User: A phenylalanine in a loop between helices marks this site on a DUF1016 domain-containing protein from Gammaproteobacteria. How does my nanobody meet it?

Target: MSLMTTENTFTTEIIELVHNTKQRMAVAVNAELTMLYWHIGNRINQHILQGERAEYSEEVIRMLSERLTEQFGKGWSKRNLNYMTQFTTTFPEFQIMQLCNH

Starting nanobody: EVQLLESGGGLVQPGGSLRLSCAASGFTISYYAMSWVRQAPGKGPEWVSGIAAGTGNTYYADSVKGRFTISRDNSKNTLYLQMNSLRAEDTAVYYCARGARPPGGYGFNPFYRGQGTLVTVSS

Computed backbone of the complex, before any changes:
Amino acid sequence: MSLMTTENTFTTEIIELVHNTKQRMAVAVNAELTMLYWHIGNRINQHILQGERAEYSEEVIRMLSERLTEQFGKGWSKRNLNYMTQFTTTFPEFQIMQLCNH
Amino acid sequence: EVQLLESGGGLVQPGGSLRLSCAASGFTISYYAMSWVRQAPGKGPEWVSGIAAGTGNTYYADSVKGRFTISRDNSKNTLYLQMNSLRAEDTAVYYCARGARPPGGYGFNPFYRGQGTLVTVSS
């Protein structure tokens, strides 16, 4: 085995370690965020149902969007929060928990 | 740019079979939980089947268990739904759907899906 072949094997092994670690991190992060967004949508829907919120549900989401954007930055638009509520109504809790390895 | 392109729908007789495809671009499908969701005329969306990120474990709604099979081909970045023993109540637009991304990304959509493909099951 030549020195160049040994160095290529060494380099390939390091590249695979990096790739495998990044893949595991991406899978874990995506699973956690999927669960987070499901739970946020669920909690919003519960909040709306518990009050007289039919006439103010848009205002609840607007105020929440403003507060979350202030706290955490981009990605908490009214549109995204509404997607989370739709996500919750479409996906059963048991199934989403299984898909996210919970 | 993240895209999901569903195909393979059509008209089929009861008891027939179809295979749906969902070509994904702009992301790696094995890094996300992927699902099929359907919407029949006049009804809300209904989750049909899903495949877990990483593990590849598959899950099905009770209404399709034993008849439908979800799978993915990571080399083609494509999700599939094999539908057998089709019934009239399976008539719907079928969408593939991806799990959420972190907030703050351009084009973020926590419930991302394509335009869908129509499946009509009738005599």
């Amino acid at each position: 085995m030549s020195l160049m072949t040994t160095e290529n094997t060494f380099t390939t092994e390091i590249i695979e370690l990096v790739h495998n670690t990044k893949q595991r991190m991406a899978v874990a992060v995506n699973a956690e965020l999927t669960m987070l967004y499901w739970h946020i949508g669920n909690r919003i829907n519960q909040h709306i149902l518990q009050g007289e919120r039919a006439e103010y549900s848009e205002e609840v989401i607007r105020m929440l969007s403003e507060r979350l954007t202030e706290q955490f930055g981009k990605g908490w638009s009214k549109r995204n929060l509404n997607y989370m509520t739709q996500f919750t109504t479409t996906f059963p809790e048991f199934q989403i928990m299984q898909l996210c390895n919970h | 740019e993240v895209q999901l392109l569903e195909s393979g729908g059509g008209l089929v007789q009861p008891g027939g079979s179809l295979r749906l495809s969902c070509a994904a671009s702009g992301f790696t499908i094995s890094y996300y939980a992927m699902s099929w969701v359907r919407q029949a005329p006049g009804k809300g969306p209904e989750w049909v089947s899903g495949i877990a990120a990483g593990t590849g474990n598959t899950y099905y709604a009770d209404s399709v268990k034993g008849r439908f099979t979800i799978s993915r081909d990571n080399s083609k970045n494509t999700l599939y739904l094999q539908m057998n023993s089709l019934r009239a109540e399976d008539t719907a637009v079928y969408y593939c759907a991806r799990g959420a991304r972190p907030p703050g990304g351009y084009g973020f959509n926590p419930f991302y899906r394509g335009q869908g493909t129509l499946v009509t099951v009738s005599s």

Model: That residue, target Phe91, lies against binder Ser35, Val37, Trp47 and Phe111. Elsewhere, CDR1 meets target Gln23, Ala26 and Asn30, CDR2 reaches Val27, Gln98 and Leu99, and CDR3 covers Leu33, Thr34, Tyr37 and Tyr83. Numbering is sequential along each chain. All structures and binding changes here are predictions, not measurements.

User: What do Y32Q, G50I, I51Y and F108Y do together?

Model: Predicted affinity falls sharply. In the parent, binder Tyr32 rests on target Asn30 and binder Phe108 on target Tyr37, while the other two positions graze target Leu99. The variant has no reliable pose, so no single substitution can be blamed.

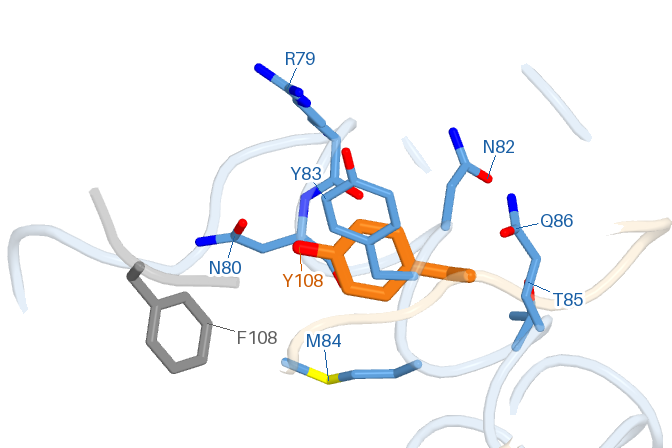
F108Y overlaid on the parent's pose, with the old side chain gray, the new one orange and target residues, including Asn80 and Tyr83, blue. Here and below, any dashes link polar atoms that lie close in one sampled model; the description keeps to bonds found in a majority of the models.

User: And S35Y alone?

Model: It is strongly disfavored by the calculation. Binder Ser35 sits against target Phe91, and with tyrosine no convincing complex emerges. The ring may be too large for that space.

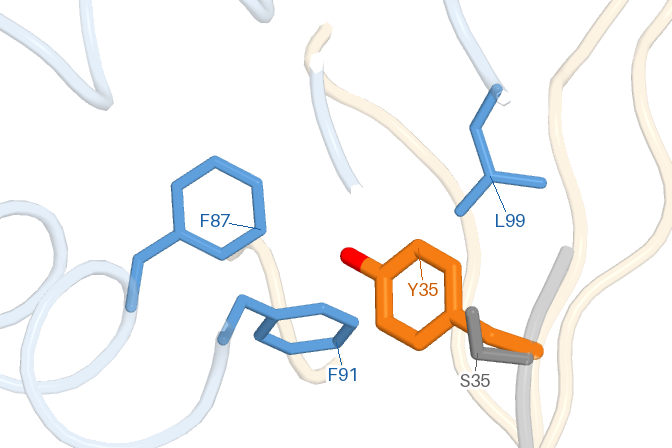
S35Y with target Phe87, Phe91 and Leu99.

User: What about S30A, A33S, A52E and R101E?

Model: Computed binding goes far down. Of these binder residues, only Ala52 has a firm contact, with target Leu99. A charge beside that hydrophobic side chain could be costly, but the variant's placement is uncertain.

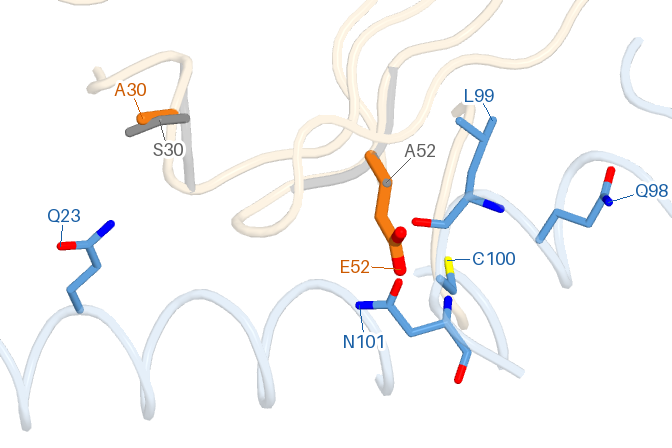
A52E and S30A overlaid on the parent's pose, with target Gln23, Gln98 and Leu99.

User: How do A52F, R101S, F108L and N109S fare?

Model: This variant scores far below the parent. It enlarges the binder residue facing target Leu99 and shrinks those facing target Tyr37 and Tyr83. Without a dependable pose, crowding and lost packing are only guesses.

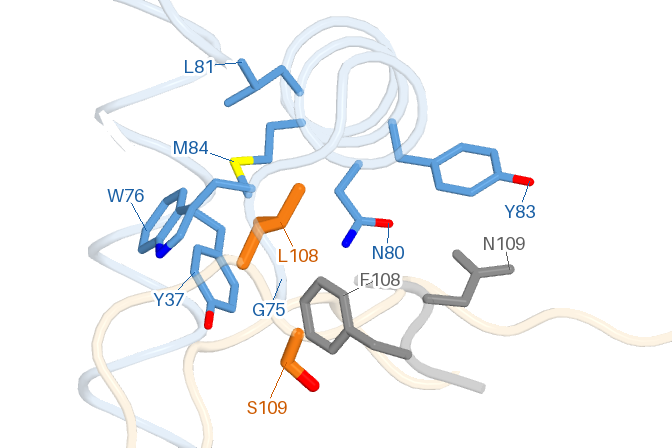
F108L and N109S overlaid on the parent's pose, with target Tyr37 and Tyr83.

User: Suppose the substitutions are I51A, Y59T, P102L and P103S?

Model: They are expected to reduce affinity greatly, and their contacts cannot be trusted. In the parent, binder Tyr59 covers target Gln98 and Leu99, and binder Pro103 meets target Leu33. Removing neighboring prolines may loosen CDR3.

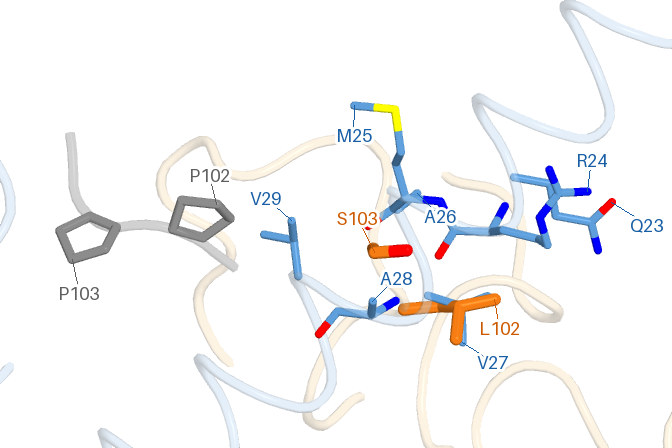
P103S and P102L overlaid on the parent's pose, with target Gln23 through Val29.

User: What happens with Y31S, G54M, A100F and P103V?

Model: Predicted affinity falls steeply, leaving no clear pose. Binder Tyr31 originally leans on target Gln23 and Ala26. Binder Ala100 nestles among target Leu33, Thr34 and Tyr37, its backbone hydrogen-bonded to Thr34, and phenylalanine may not fit there.

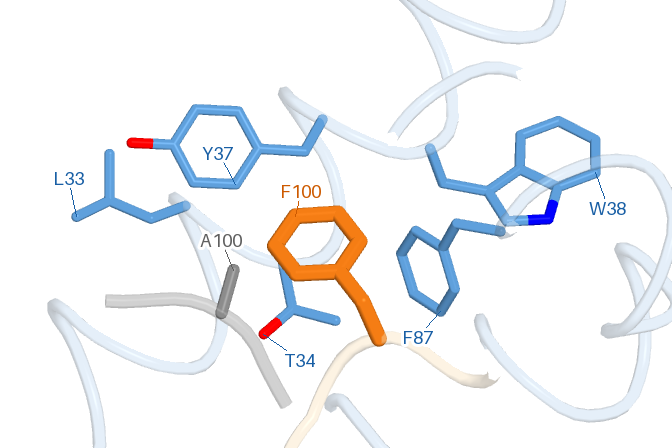
A100F overlaid on the parent's pose, with target Leu33, Thr34 and Tyr37.

User: And F108S by itself?

Model: The calculation strongly disfavors it. Serine removes the ring that lay against target Tyr37, and the binder can no longer be placed confidently. This suggests that position 108 needs a large hydrophobic surface.

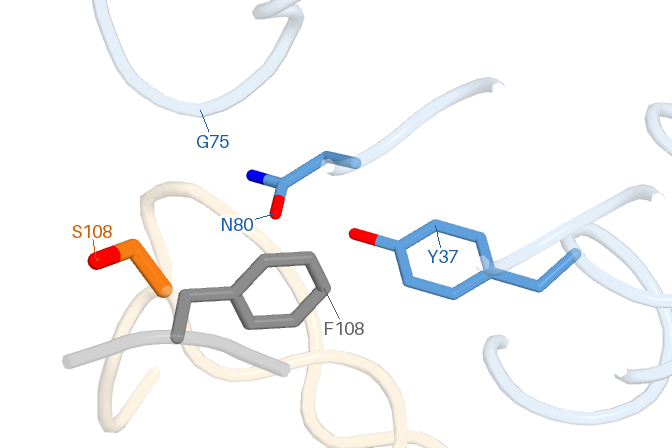
F108S with target Tyr37, Gly75 and Asn80.

User: What of S30F, Y31H, A52L and G54W?

Model: Computed binding drops a long way. Small binder residues near target Gln23, Val27 and Leu99 all grow, and Tyr31 gives way to a smaller ring. Crowding is plausible, though no reliable structure shows it.

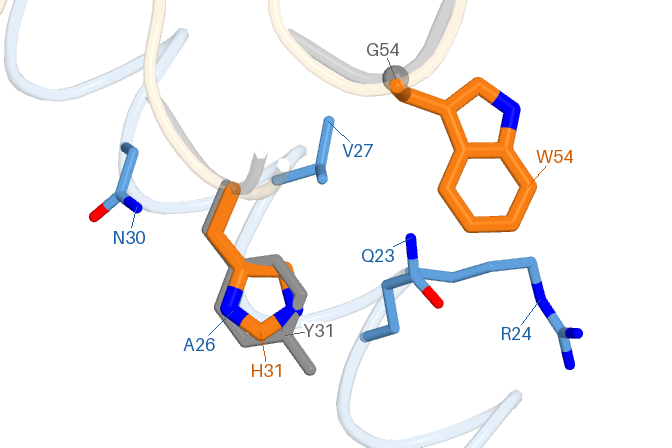
Y31H and G54W overlaid on the parent's pose, with target Gln23, Val27 and Asn30.

User: How about Y59Q, P103E, Y106Q and F108W?

Model: Predicted affinity rises, and this variant becomes the parent. Binder Gln59 keeps tyrosine's contacts with target Gln98 and Leu99. Glu103 only brushes target Leu33, Gln106 loses a faint contact with target Lys74, and Trp108 leaves target Tyr37 to graze Asn80. Binder Phe111 gains target Gln86, which may help, but the contacts do not clearly explain the improvement or single out a substitution.

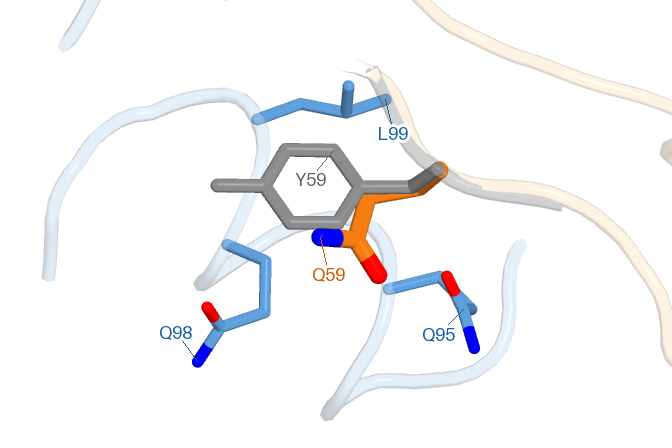
Y59Q with target Gln95, Gln98 and Leu99.

User: On that parent, what do Y31D, Q59Y, G107P and F111D do?

Model: They are expected to reduce affinity greatly. Binder Phe111 spans target Gln86, Phe87, Thr90 and Phe91, whereas aspartate merely skims Arg79. Binder Asp31 keeps the backbone hydrogen bond to target Asn30 but loses tyrosine's packing. Those losses probably outweigh Tyr59's new hydrogen bond to the target Gln98 backbone and the contacts Pro107 and Trp108 gain with target Phe87.

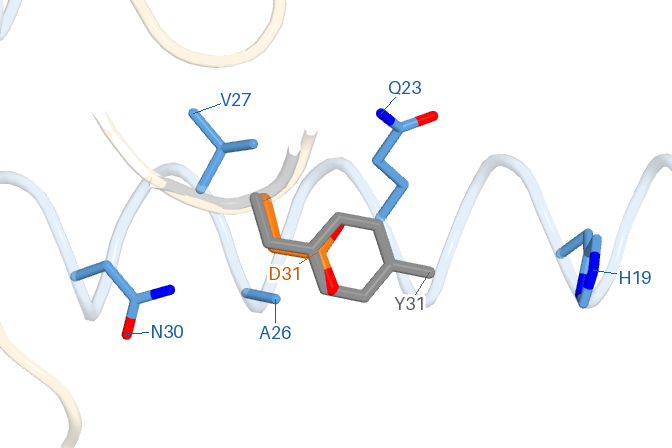
Y31D with target Gln23, Ala26 and Asn30.

User: What does E103F do?

Model: It scores below the parent. Like glutamate, phenylalanine hardly reaches target Leu33, so the added hydrophobic surface seems to go unused. Binder Phe111 also loses target Gln86.

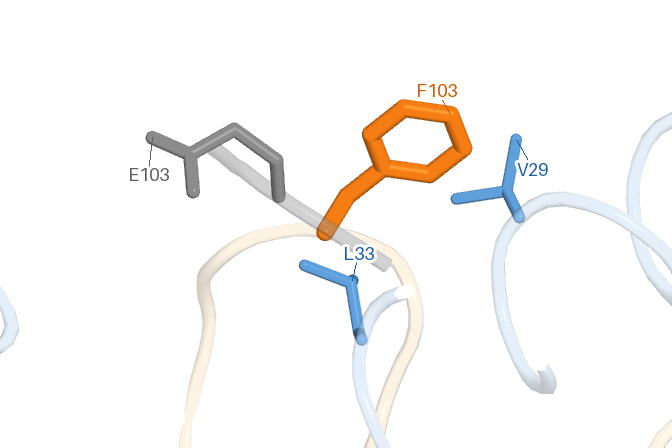
E103F with target Val29 and Leu33.

User: And A33I, G50E, I51Y and A100F?

Model: Computed binding goes down sharply, with no trustworthy pose. The first three positions lie by target Leu99, and all grow. A100F again puts a ring where alanine fits against target Thr34 and Tyr37, so either region could be overfilled.

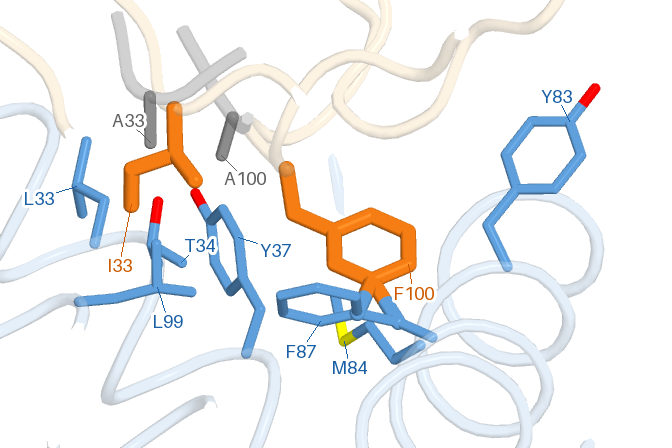
A100F and A33I with target Thr34, Tyr37 and Leu99.

User: How does P110L compare?

Model: Predicted affinity falls. Binder Pro110 touches target Tyr83 and Phe87; leucine keeps Phe87 but trades Tyr83 for Tyr37 and Met84. Neighboring binder Phe111 loses target Gln86 and Phe87, suggesting that proline helps position that ring.

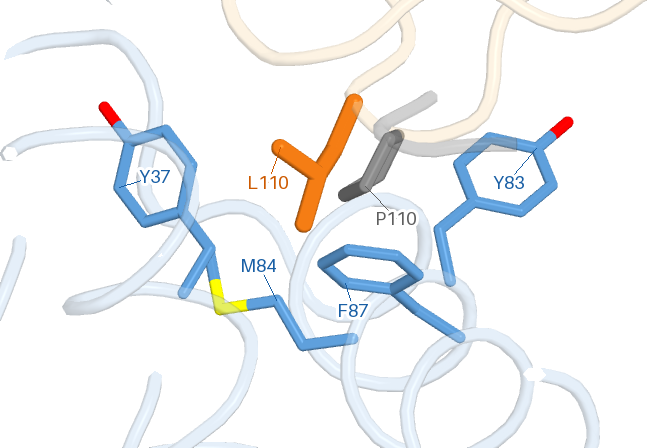
P110L with target Tyr37, Tyr83, Met84 and Phe87.

User: What follows from S30T, I51V, A53R and N109I?

Model: The set is heavily disfavored by the calculation. Binder Asn109 meets target Tyr83, and isoleucine adds Tyr37, Met84 and Phe87, but in a different pose. The other substituted positions make no lasting contact, so binder Ala53's fit against target Val27 is gone. A local gain apparently cannot offset the rearrangement.

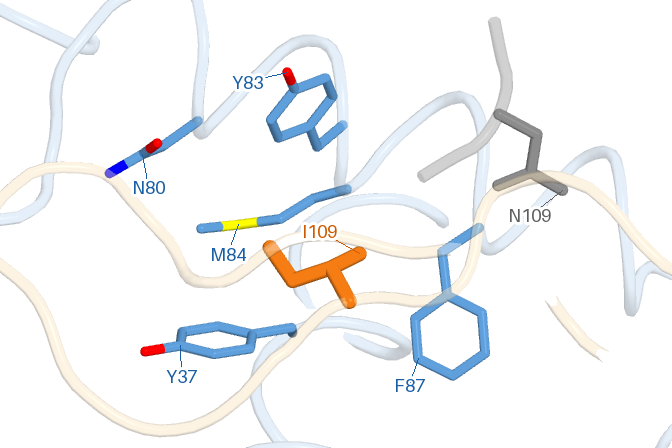
N109I with target Tyr37, Tyr83, Met84 and Phe87, the parent overlaid on the variant's pose.

User: What about R101G?

Model: Computed binding goes up, and the substitution is carried forward. Glycine, like arginine, only skirts target Asn30 and Leu33. However, the backbone of binder Gly105 now hydrogen-bonds to target Asn80, and binder Trp108 settles against target Phe87. Glycine's flexibility may let CDR3 seat more closely.

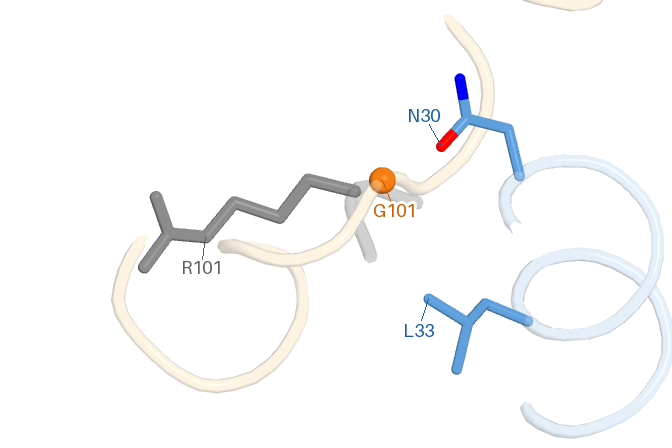
R101G with target Asn30 and Leu33.

User: And S35W, I51F, A53Q and P110W?

Model: This variant scores far below the parent. Binder Trp35 extends from target Phe91 to Thr34, Phe87 and Ile96, Gln53 adds target Ala31, and Phe51 still grazes target Leu99. Binder Trp110 swaps packing against target Tyr83 for a hydrogen bond to its backbone. Meanwhile, binder Trp108 trades target Phe87 for Met84, and binder Phe111 loses target Phe91. The added bulk may displace better-placed rings.

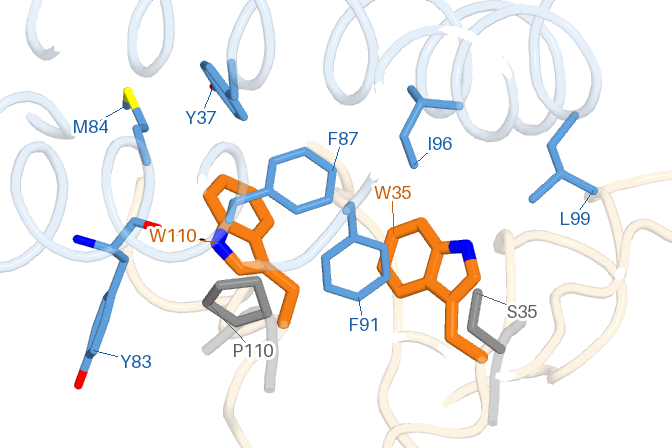
P110W and S35W with target Tyr83, Phe87 and Phe91.

User: Which design comes out best, and what does this target want?

Model: The design carrying Y59Q, R101G, P103E, Y106Q and F108W scores far above the start, with moderate confidence in its predicted interface.

Final nanobody: EVQLLESGGGLVQPGGSLRLSCAASGFTISYYAMSWVRQAPGKGPEWVSGIAAGTGNTQYADSVKGRFTISRDNSKNTLYLQMNSLRAEDTAVYYCARGAGPEGGQGWNPFYRGQGTLVTVSS

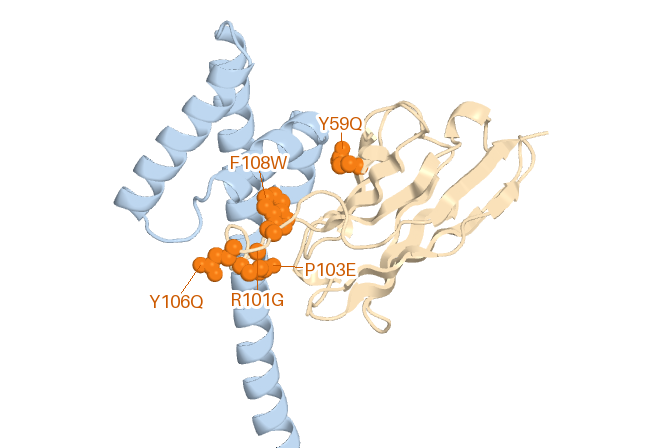
The final complex, with the target pale blue, the binder pale orange and side chains that differ from the start as orange spheres.

The predictions favor aromatic CDR3 residues against the target's aromatic surface: binder Trp108 on target Tyr37 and Phe87, and binder Phe111 across target Gln86, Phe87, Thr90 and Phe91. Binder Pro110 and Gly101 appear to support that fit, and glutamate is preferred to phenylalanine at 103.

Around this core, the favored design keeps binder Tyr31 against target Gln23 and Ala26, Gln59 against target Gln98 and Leu99, and framework Val37 and Trp47 against target Phe91. Small side chains seem preferable at binder position 35 and, on evidence from combined substitutions only, at 52, 53 and 100. The calculations argue against enlarging those residues, removing the interface rings, or adding contacts at Phe111's expense.